Side-chain changes in a nanobody designed against a bacterial Ubiquitin Mut7-C domain-containing protein

Target sequence: MKLTVKCFATLMPLTPPGGSLEFHGTDVCDLLRQLSIPESEARIIFVNGIGVEKDALLHDGDRVGIFPPVGGG

Starting nanobody (VHH) sequence: QVQLVESGGGLVQAGDSLRLSCAASGRTSSILIMAWFRQAPGKEREFVAAILPAYGATYYADSVRGRFTISKDNAKNTVNLRMNSLKSEDTAIYYCAAMVGRRLGPIADENYYDYWGQGTQVTVSS

Backbone model:
Amino acid sequence: MKLTVKCFATLMPLTPPGGSLEFHGTDVCDLLRQLSIPESEARIIFVNGIGVEKDALLHDGDRVGIFPPVGGG
Amino acid sequence: QVQLVESGGGLVQAGDSLRLSCAASGRTSSILIMAWFRQAPGKEREFVAAILPAYGATYYADSVRGRFTISKDNAKNTVNLRMNSLKSEDTAIYYCAAMVGRRLGPIADENYYDYWGQGTQVTVSS
Repeated sequence: MKLTVKCFATLMPLTPPGGSLEFHGTDVCDLLRQLSIPESEARIIFVNGIGVEKDALLHDGDRVGIFPPVGGG
Repeated sequence: QVQLVESGGGLVQAGDSLRLSCAASGRTSSILIMAWFRQAPGKEREFVAAILPAYGATYYADSVRGRFTISKDNAKNTVNLRMNSLKSEDTAIYYCAAMVGRRLGPIADENYYDYWGQGTQVTVSS
């Protein structure tokens, strides 16, 4: 499936080139693994403007924002 | 514990620009999301735009995308809404709202916002 992904703050360098990703898993947790983002670094996840938990399922065309903890870590 | 005060509303002509500001005070470090909603006469209150101030991430309603810009003032606990190419359909009371993130949900759902300003009137005449 294809996703649009943007990582913020300290995670910004892990944003896929062009913001587009061919995703090979099923949920947010799988996405974090594919992007090599430790779960502790993903404090907030938005999918299509909706805050979700890491077990949320992803679908083709989803727009995902990944936000790290504020103030360190 | 968080107080929000909107400013910058007024009467303008169609095609004009206007800048709204929302000043936050109190326990502002708890604010995760700041947003603008608006309510036109005879309509339900609707989402306009939001920003996650710590990250700079922004979200817009389709009806305002490309015309409105939400931004944070770096030196202040202030969020601005720059409204360009205003139309009569933009006439509404504009409300500032803040979400502290006790539970996350749709960014456009007013029921997830904990604190609200009293609103500022924007009137766009032809």

The site on the target, a Ubiquitin Mut7-C domain-containing protein or one domain of it, was largely hydrophobic. Target strand residues F8, I44, F46 and F67 lay alongside loops bearing G49, I50, G51, P68 and V70. Numbering is sequential along each chain and follows no antibody scheme. All structures and binding outcomes were predicted by computer, and none was measured.

In the starting nanobody, L32 and I33 of CDR1 rested on target I44 and F46, respectively. In CDR2, L52, Y55 and A57 gathered around target F67, while Y59 met target G49. In CDR3, L104 contacted target I44 and G51, P106 contacted target I50, and G105 and I107 formed main-chain hydrogen bonds with target G51 and G49. Each mutant was made from, and compared with, the best design so far, termed the parent.

(1) The CDR3 change I107L was predicted to stabilize the complex. Like isoleucine, leucine lay against target F46 and G49 and shared a backbone hydrogen bond with the latter. Elsewhere, binder L104 gained contact with target V52, and binder R102 came up against target R43 despite their like charges. Moving the side-chain branch away from the backbone may have let the loop settle more favorably. This mutant became the parent.

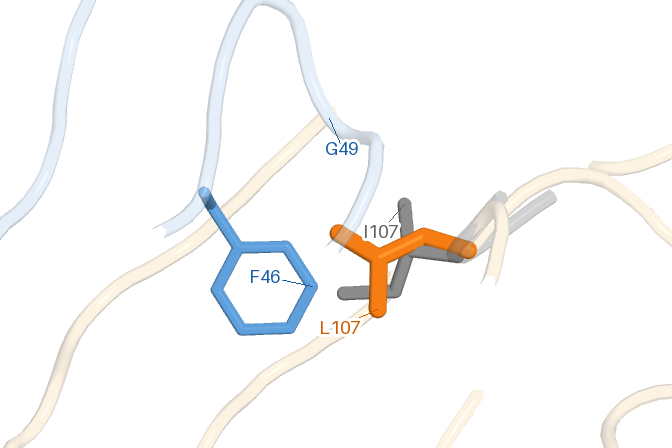
The I107L change beside target F46 and G49, with the old side chain in gray, the new one in orange and target residues in blue. These views use one predicted model apiece and draw its polar contacts as dashes; the description keeps to bonds found in a majority of the models.

(2) L104V, also in CDR3, was predicted to destabilize the complex strongly. Leucine had spanned target G51, V52 and E53, whereas the mutant could not be placed reliably on the target. A shorter, β-branched side chain may have suited this version of the loop poorly, but there were no new contacts against which to check that idea. The parent was retained.

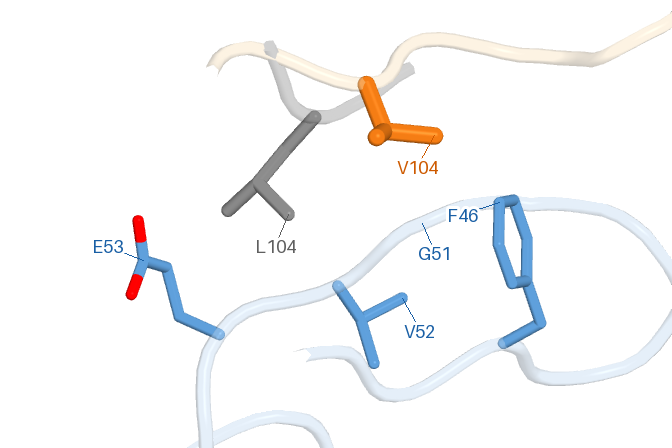
L104V superimposed on the parent's pose, with target F46, G51, V52 and E53.

(3) Replacing the CDR3 arginine with phenylalanine, R102F, gave a predicted stabilization. The arginine had been close to the positively charged target R43; the aromatic ring instead settled on target I44, F46 and G51, while binder L104 lost its contact with that glycine. Relief of charge repulsion and burial of hydrophobic surface probably both contributed. The change was carried forward with I107L.

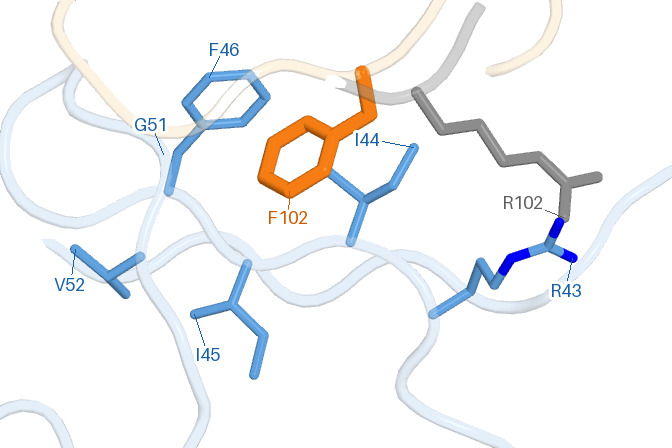
R102F with target R43, I44, I45, F46, G51 and V52.

(4) Together, the CDR3 changes F102L, P106W and L107H were predicted to destabilize the complex greatly. In the parent, F102 and L107 both covered target F46, and P106 only grazed target G49 and I50. The mutant had no dependable binding pose. A smaller side chain at 102, the exchange of a rigid proline for a bulky residue, or a polar ring at 107 could each have been responsible.

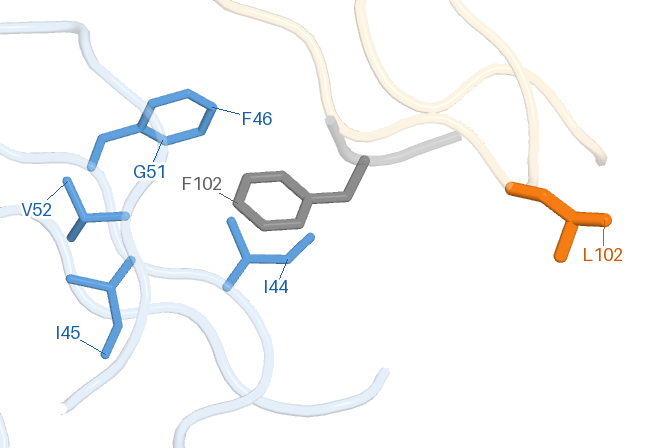
The F102L change of the triple mutant, overlaid on the parent's pose with target I44, I45, F46, G51 and V52.

(5) A large destabilization was predicted for R103L in CDR3. The arginine had made only glancing contact with target G51, yet no convincing bound arrangement emerged with leucine in its place. The contacts did not explain this result.

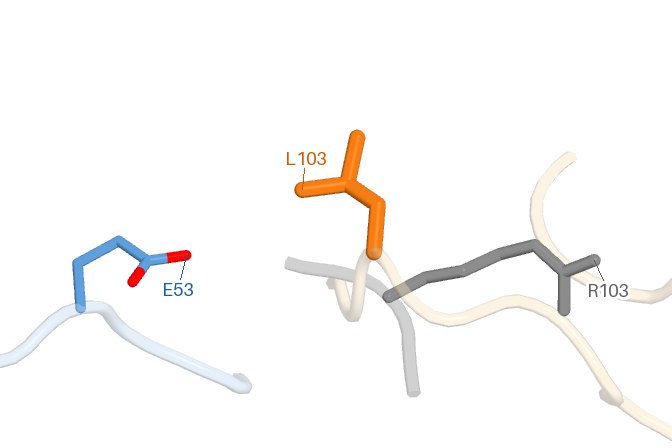
R103L shown with target E53.

(6) The CDR3 change L107D was predicted to destabilize the complex severely. Leucine had rested on target F46 and G49, and the mutant's position on the target was uncertain. Aspartate would have brought a negative charge against an aromatic ring, where the cost of shedding water would probably have gone unrepaid.

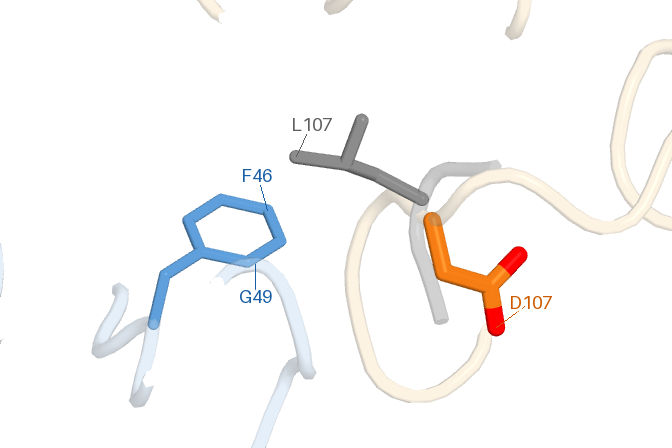
L107D mapped onto the parent's pose, with target F46 and G49.

(7) Phenylalanine at the same position, L107F, sharply lowered the predicted stability. The ring preserved the contacts with target F46 and G49, and the backbone hydrogen bond remained. However, binder Y59 lost contact with those same two target residues, suggesting that the larger side chain crowded its CDR2 neighbor.

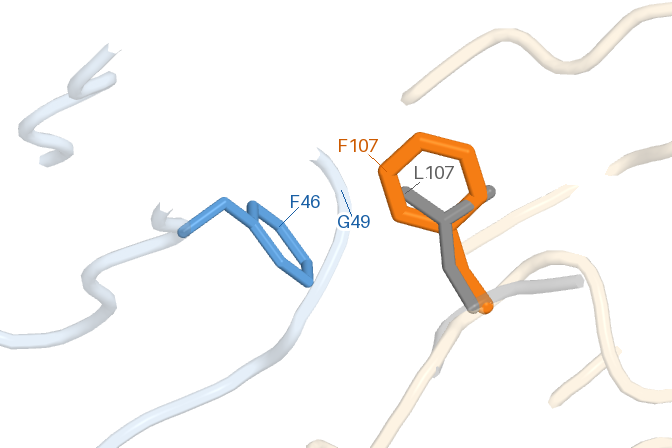
L107F next to target F46 and G49.

(8) L104V, now made in the parent carrying F102, was predicted to destabilize the complex. Valine kept leucine's contacts with target V52 and E53 and added target G51, while binder Y59 lost contact with target F46. These shifts did not clearly account for the outcome. The penalty was smaller than in mutant 2, suggesting that it depended on the surrounding CDR3 sequence.

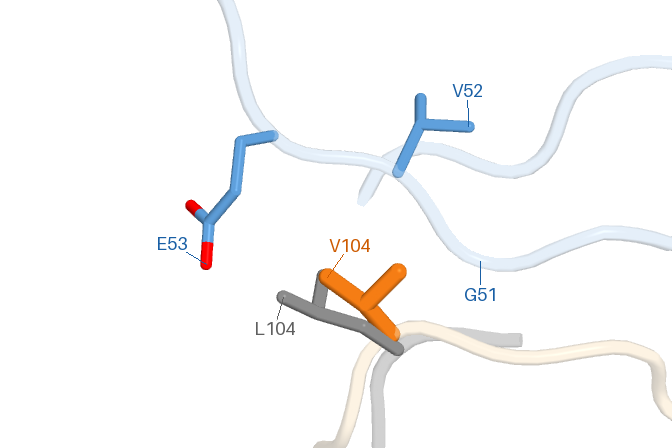
L104V alongside target G51, V52 and E53.

(9) The mutant combining A57V in CDR2 with F102A and L107I in CDR3 was predicted to form a far less stable complex. Binder A57 had fitted against target F8 and F67, where valine might have been too large, although no reliable pose was obtained. The other changes removed the ring covering target I44, F46 and G51 and reversed the change from mutant 1. Their individual shares could not be separated.

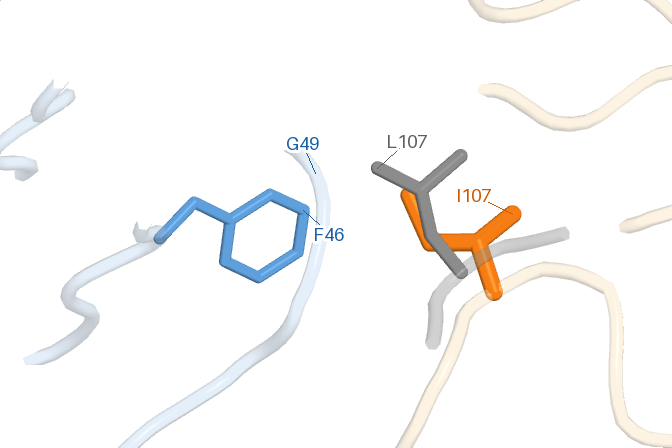
The L107I change of the triple mutant, with target F46 and G49.

(10) F102P was predicted to be strongly destabilizing. Where phenylalanine had covered target I44, F46 and G51, proline merely brushed the first of these. Lost hydrophobic packing was the likely cause, perhaps compounded by proline's restriction of the CDR3 backbone.

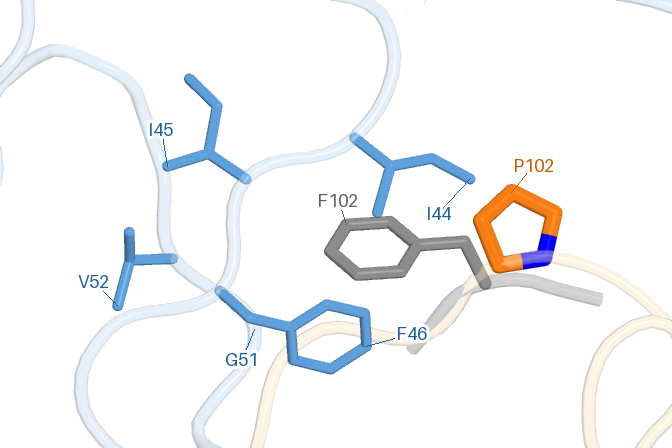
F102P with target I44, I45, F46, G51 and V52.

(11) In CDR2, Y59K brought a large predicted loss of stability. Tyrosine had touched target F46 and G49, but lysine reached only the glycine. A flexible, charged side chain was probably a poor substitute for an aromatic ring beside this nonpolar patch.

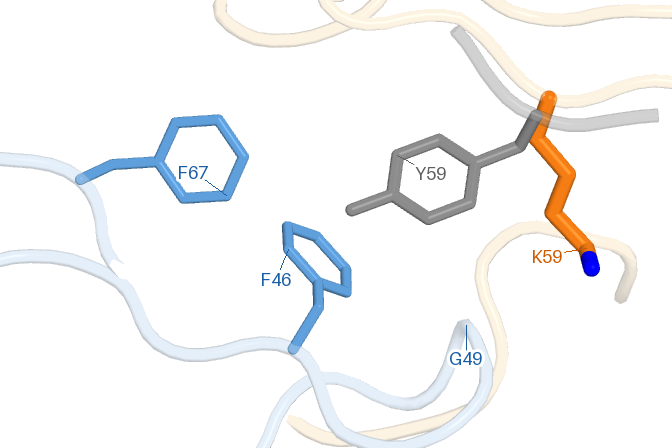
Y59K shown with target F46, G49 and F67.

(12) Y55K in CDR2, together with L104H and G105F in CDR3, was predicted to destabilize the complex greatly. In the parent, Y55 had nestled among target F8, F67, P68 and V70, L104 had lain on target V52 and E53, and G105 had shared a backbone hydrogen bond with target G51. The mutant could not be positioned with confidence. Charge at 55, polarity at 104 and bulk at 105 were all plausible causes.

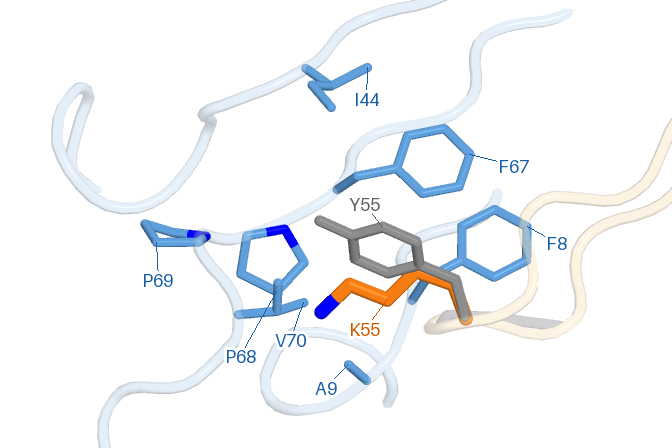
The Y55K change of the triple mutant, superimposed on the parent's pose with target F8, A9, I44, F67, P68, P69 and V70.

(13) The CDR3 changes M99R, V100E and L104V were together predicted to stabilize the complex. Binder positions 99 and 100 made no persistent target contact before or after. Valine at 104 kept target V52 and E53 and added target G51. Binder I33 gained target F46 and binder F102 gained target V52, while binder Y59 lost target F46. Because L104V alone had been unfavorable in this same parent, one or both charged residues presumably helped indirectly, perhaps by shaping the loop. All three changes entered the new parent.

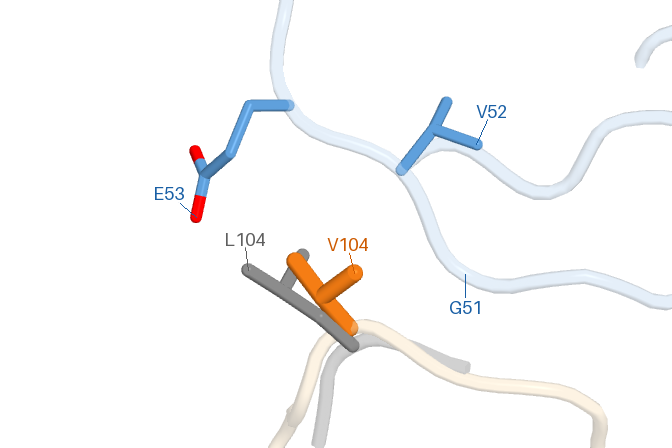
The L104V change of the triple mutant, with target G51, V52 and E53.

(14) Predicted stability fell steeply with the CDR1 change L32W. Tryptophan contacted target I44, as leucine had, but binder I33 lost target F46 and binder F102 lost target V52. The bulky indole may have pushed neighboring side chains away from the surface.

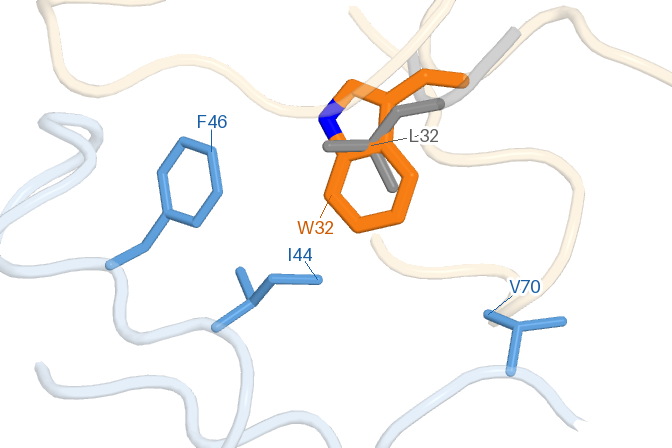
L32W with target I44, F46 and V70.

(15) L107T in CDR3 was predicted to destabilize the complex. Threonine kept the contact with target F46 and the main-chain hydrogen bond to target G49, and its side chain also bonded to that glycine's backbone. However, it no longer packed against the glycine, and binder I33 lost target F46. The added polar interaction apparently did not make up for the reduced nonpolar contact.

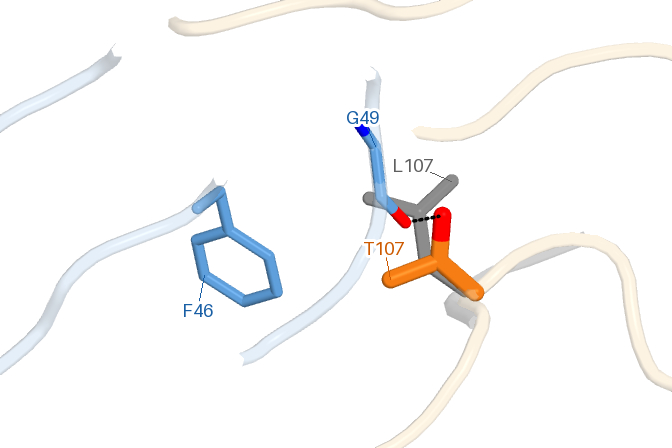
L107T beside target F46 and G49.

(16) The CDR3 mutant F102N formed a less stable complex in the prediction. Phenylalanine had reached target I44, F46, G51 and V52, of which asparagine retained only I44. A small polar amide was presumably unable to cover this hydrophobic surface as the ring had.

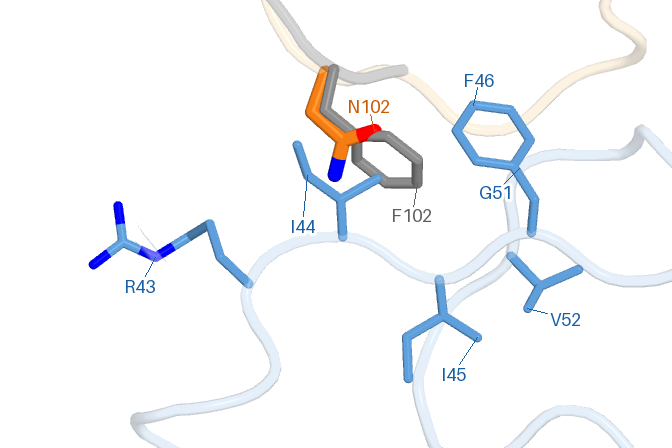
F102N with target R43, I44, I45, F46, G51 and V52.

(17) Truncating a CDR2 tyrosine, Y55A, was predicted to destabilize the complex strongly. The tyrosine had contacted target F8, F67, P68 and V70 and hydrogen-bonded to the backbone of target P68. Without it, no trustworthy pose was found, probably because a methyl group could supply neither the broad packing nor the bond.

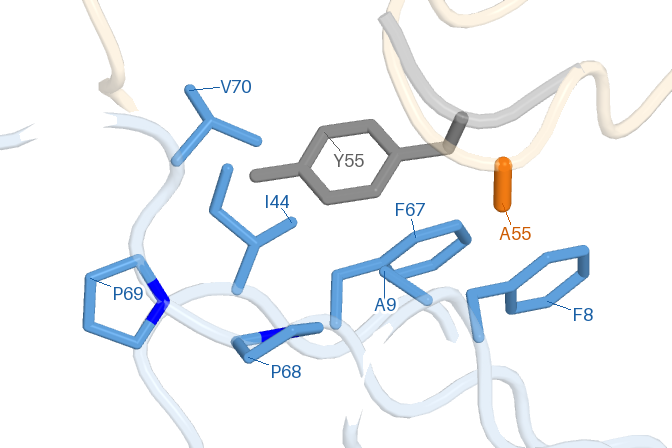
Y55A overlaid on the parent's pose, with target F8, A9, I44, F67, P68, P69 and V70.

(18) L32E, L52S and L107Y, one change in each CDR, gave a large predicted destabilization. The three binder leucines had rested on target I44, F67 and F46, respectively, and the mutant's binding mode was unresolved. Glutamate and serine would have put polar groups on hydrophobic surface, and tyrosine resembled the ring disfavored in mutant 7, but no single change could be blamed.

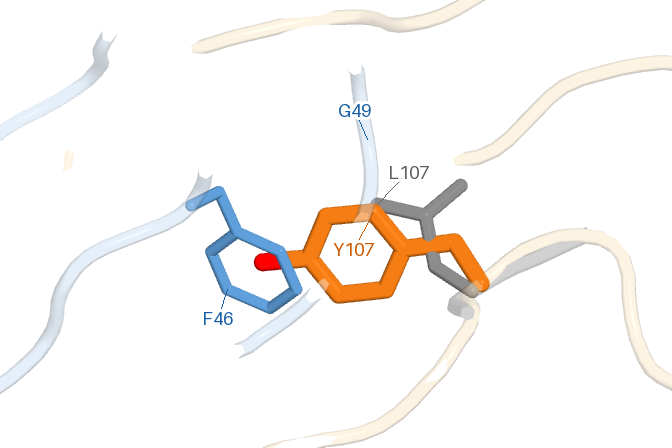
The L107Y change of the triple mutant, mapped onto the parent's pose with target F46 and G49.

The best design overall was mutant 13, which differed from the starting nanobody by M99R, V100E, R102F, L104V and I107L, all in CDR3. Its complex was predicted to be far more stable than the starting one, and its interface was modelled with confidence.

Final nanobody sequence: QVQLVESGGGLVQAGDSLRLSCAASGRTSSILIMAWFRQAPGKEREFVAAILPAYGATYYADSVRGRFTISKDNAKNTVNLRMNSLKSEDTAIYYCAAREGFRVGPLADENYYDYWGQGTQVTVSS

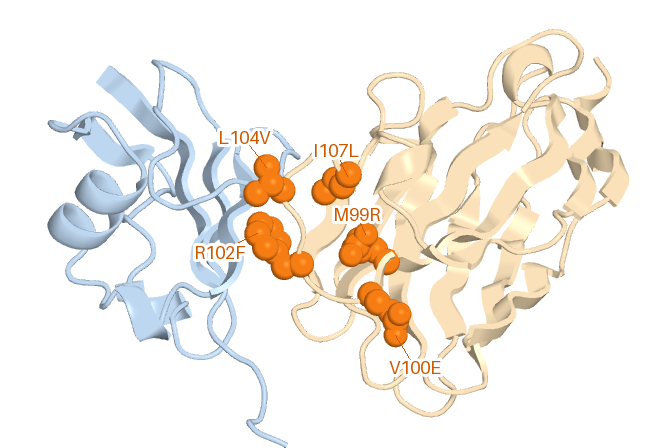
The whole final complex, with the target in pale blue, the binder in pale orange and the side chains that differ from the start as orange spheres.

The predictions favored a binder that covered this target's hydrophobic strands with closely fitting nonpolar side chains. Three binder positions stood out: tyrosine at 55, against target F8, F67, P68 and V70; phenylalanine at 102, across target I44, F46, G51 and V52; and leucine at 107, on target F46 and G49. Binder G105 and L107 also tied CDR3 to the target backbone at G51 and G49. Binder L32, I33, L52, A57 and Y59 completed the surface, with leucine preferred to tryptophan at 32 and tyrosine to lysine at 59. Valine at binder position 104 was favored only in the company of R99 and E100, and binder R103 was preferred to leucine despite its scant contact. The predictions argued against removing the binder's aromatic rings at 55, 59 or 102, placing a positive charge beside target R43, introducing polar or acidic residues at binder position 107, and fitting bulky rings at binder positions 32 or 107.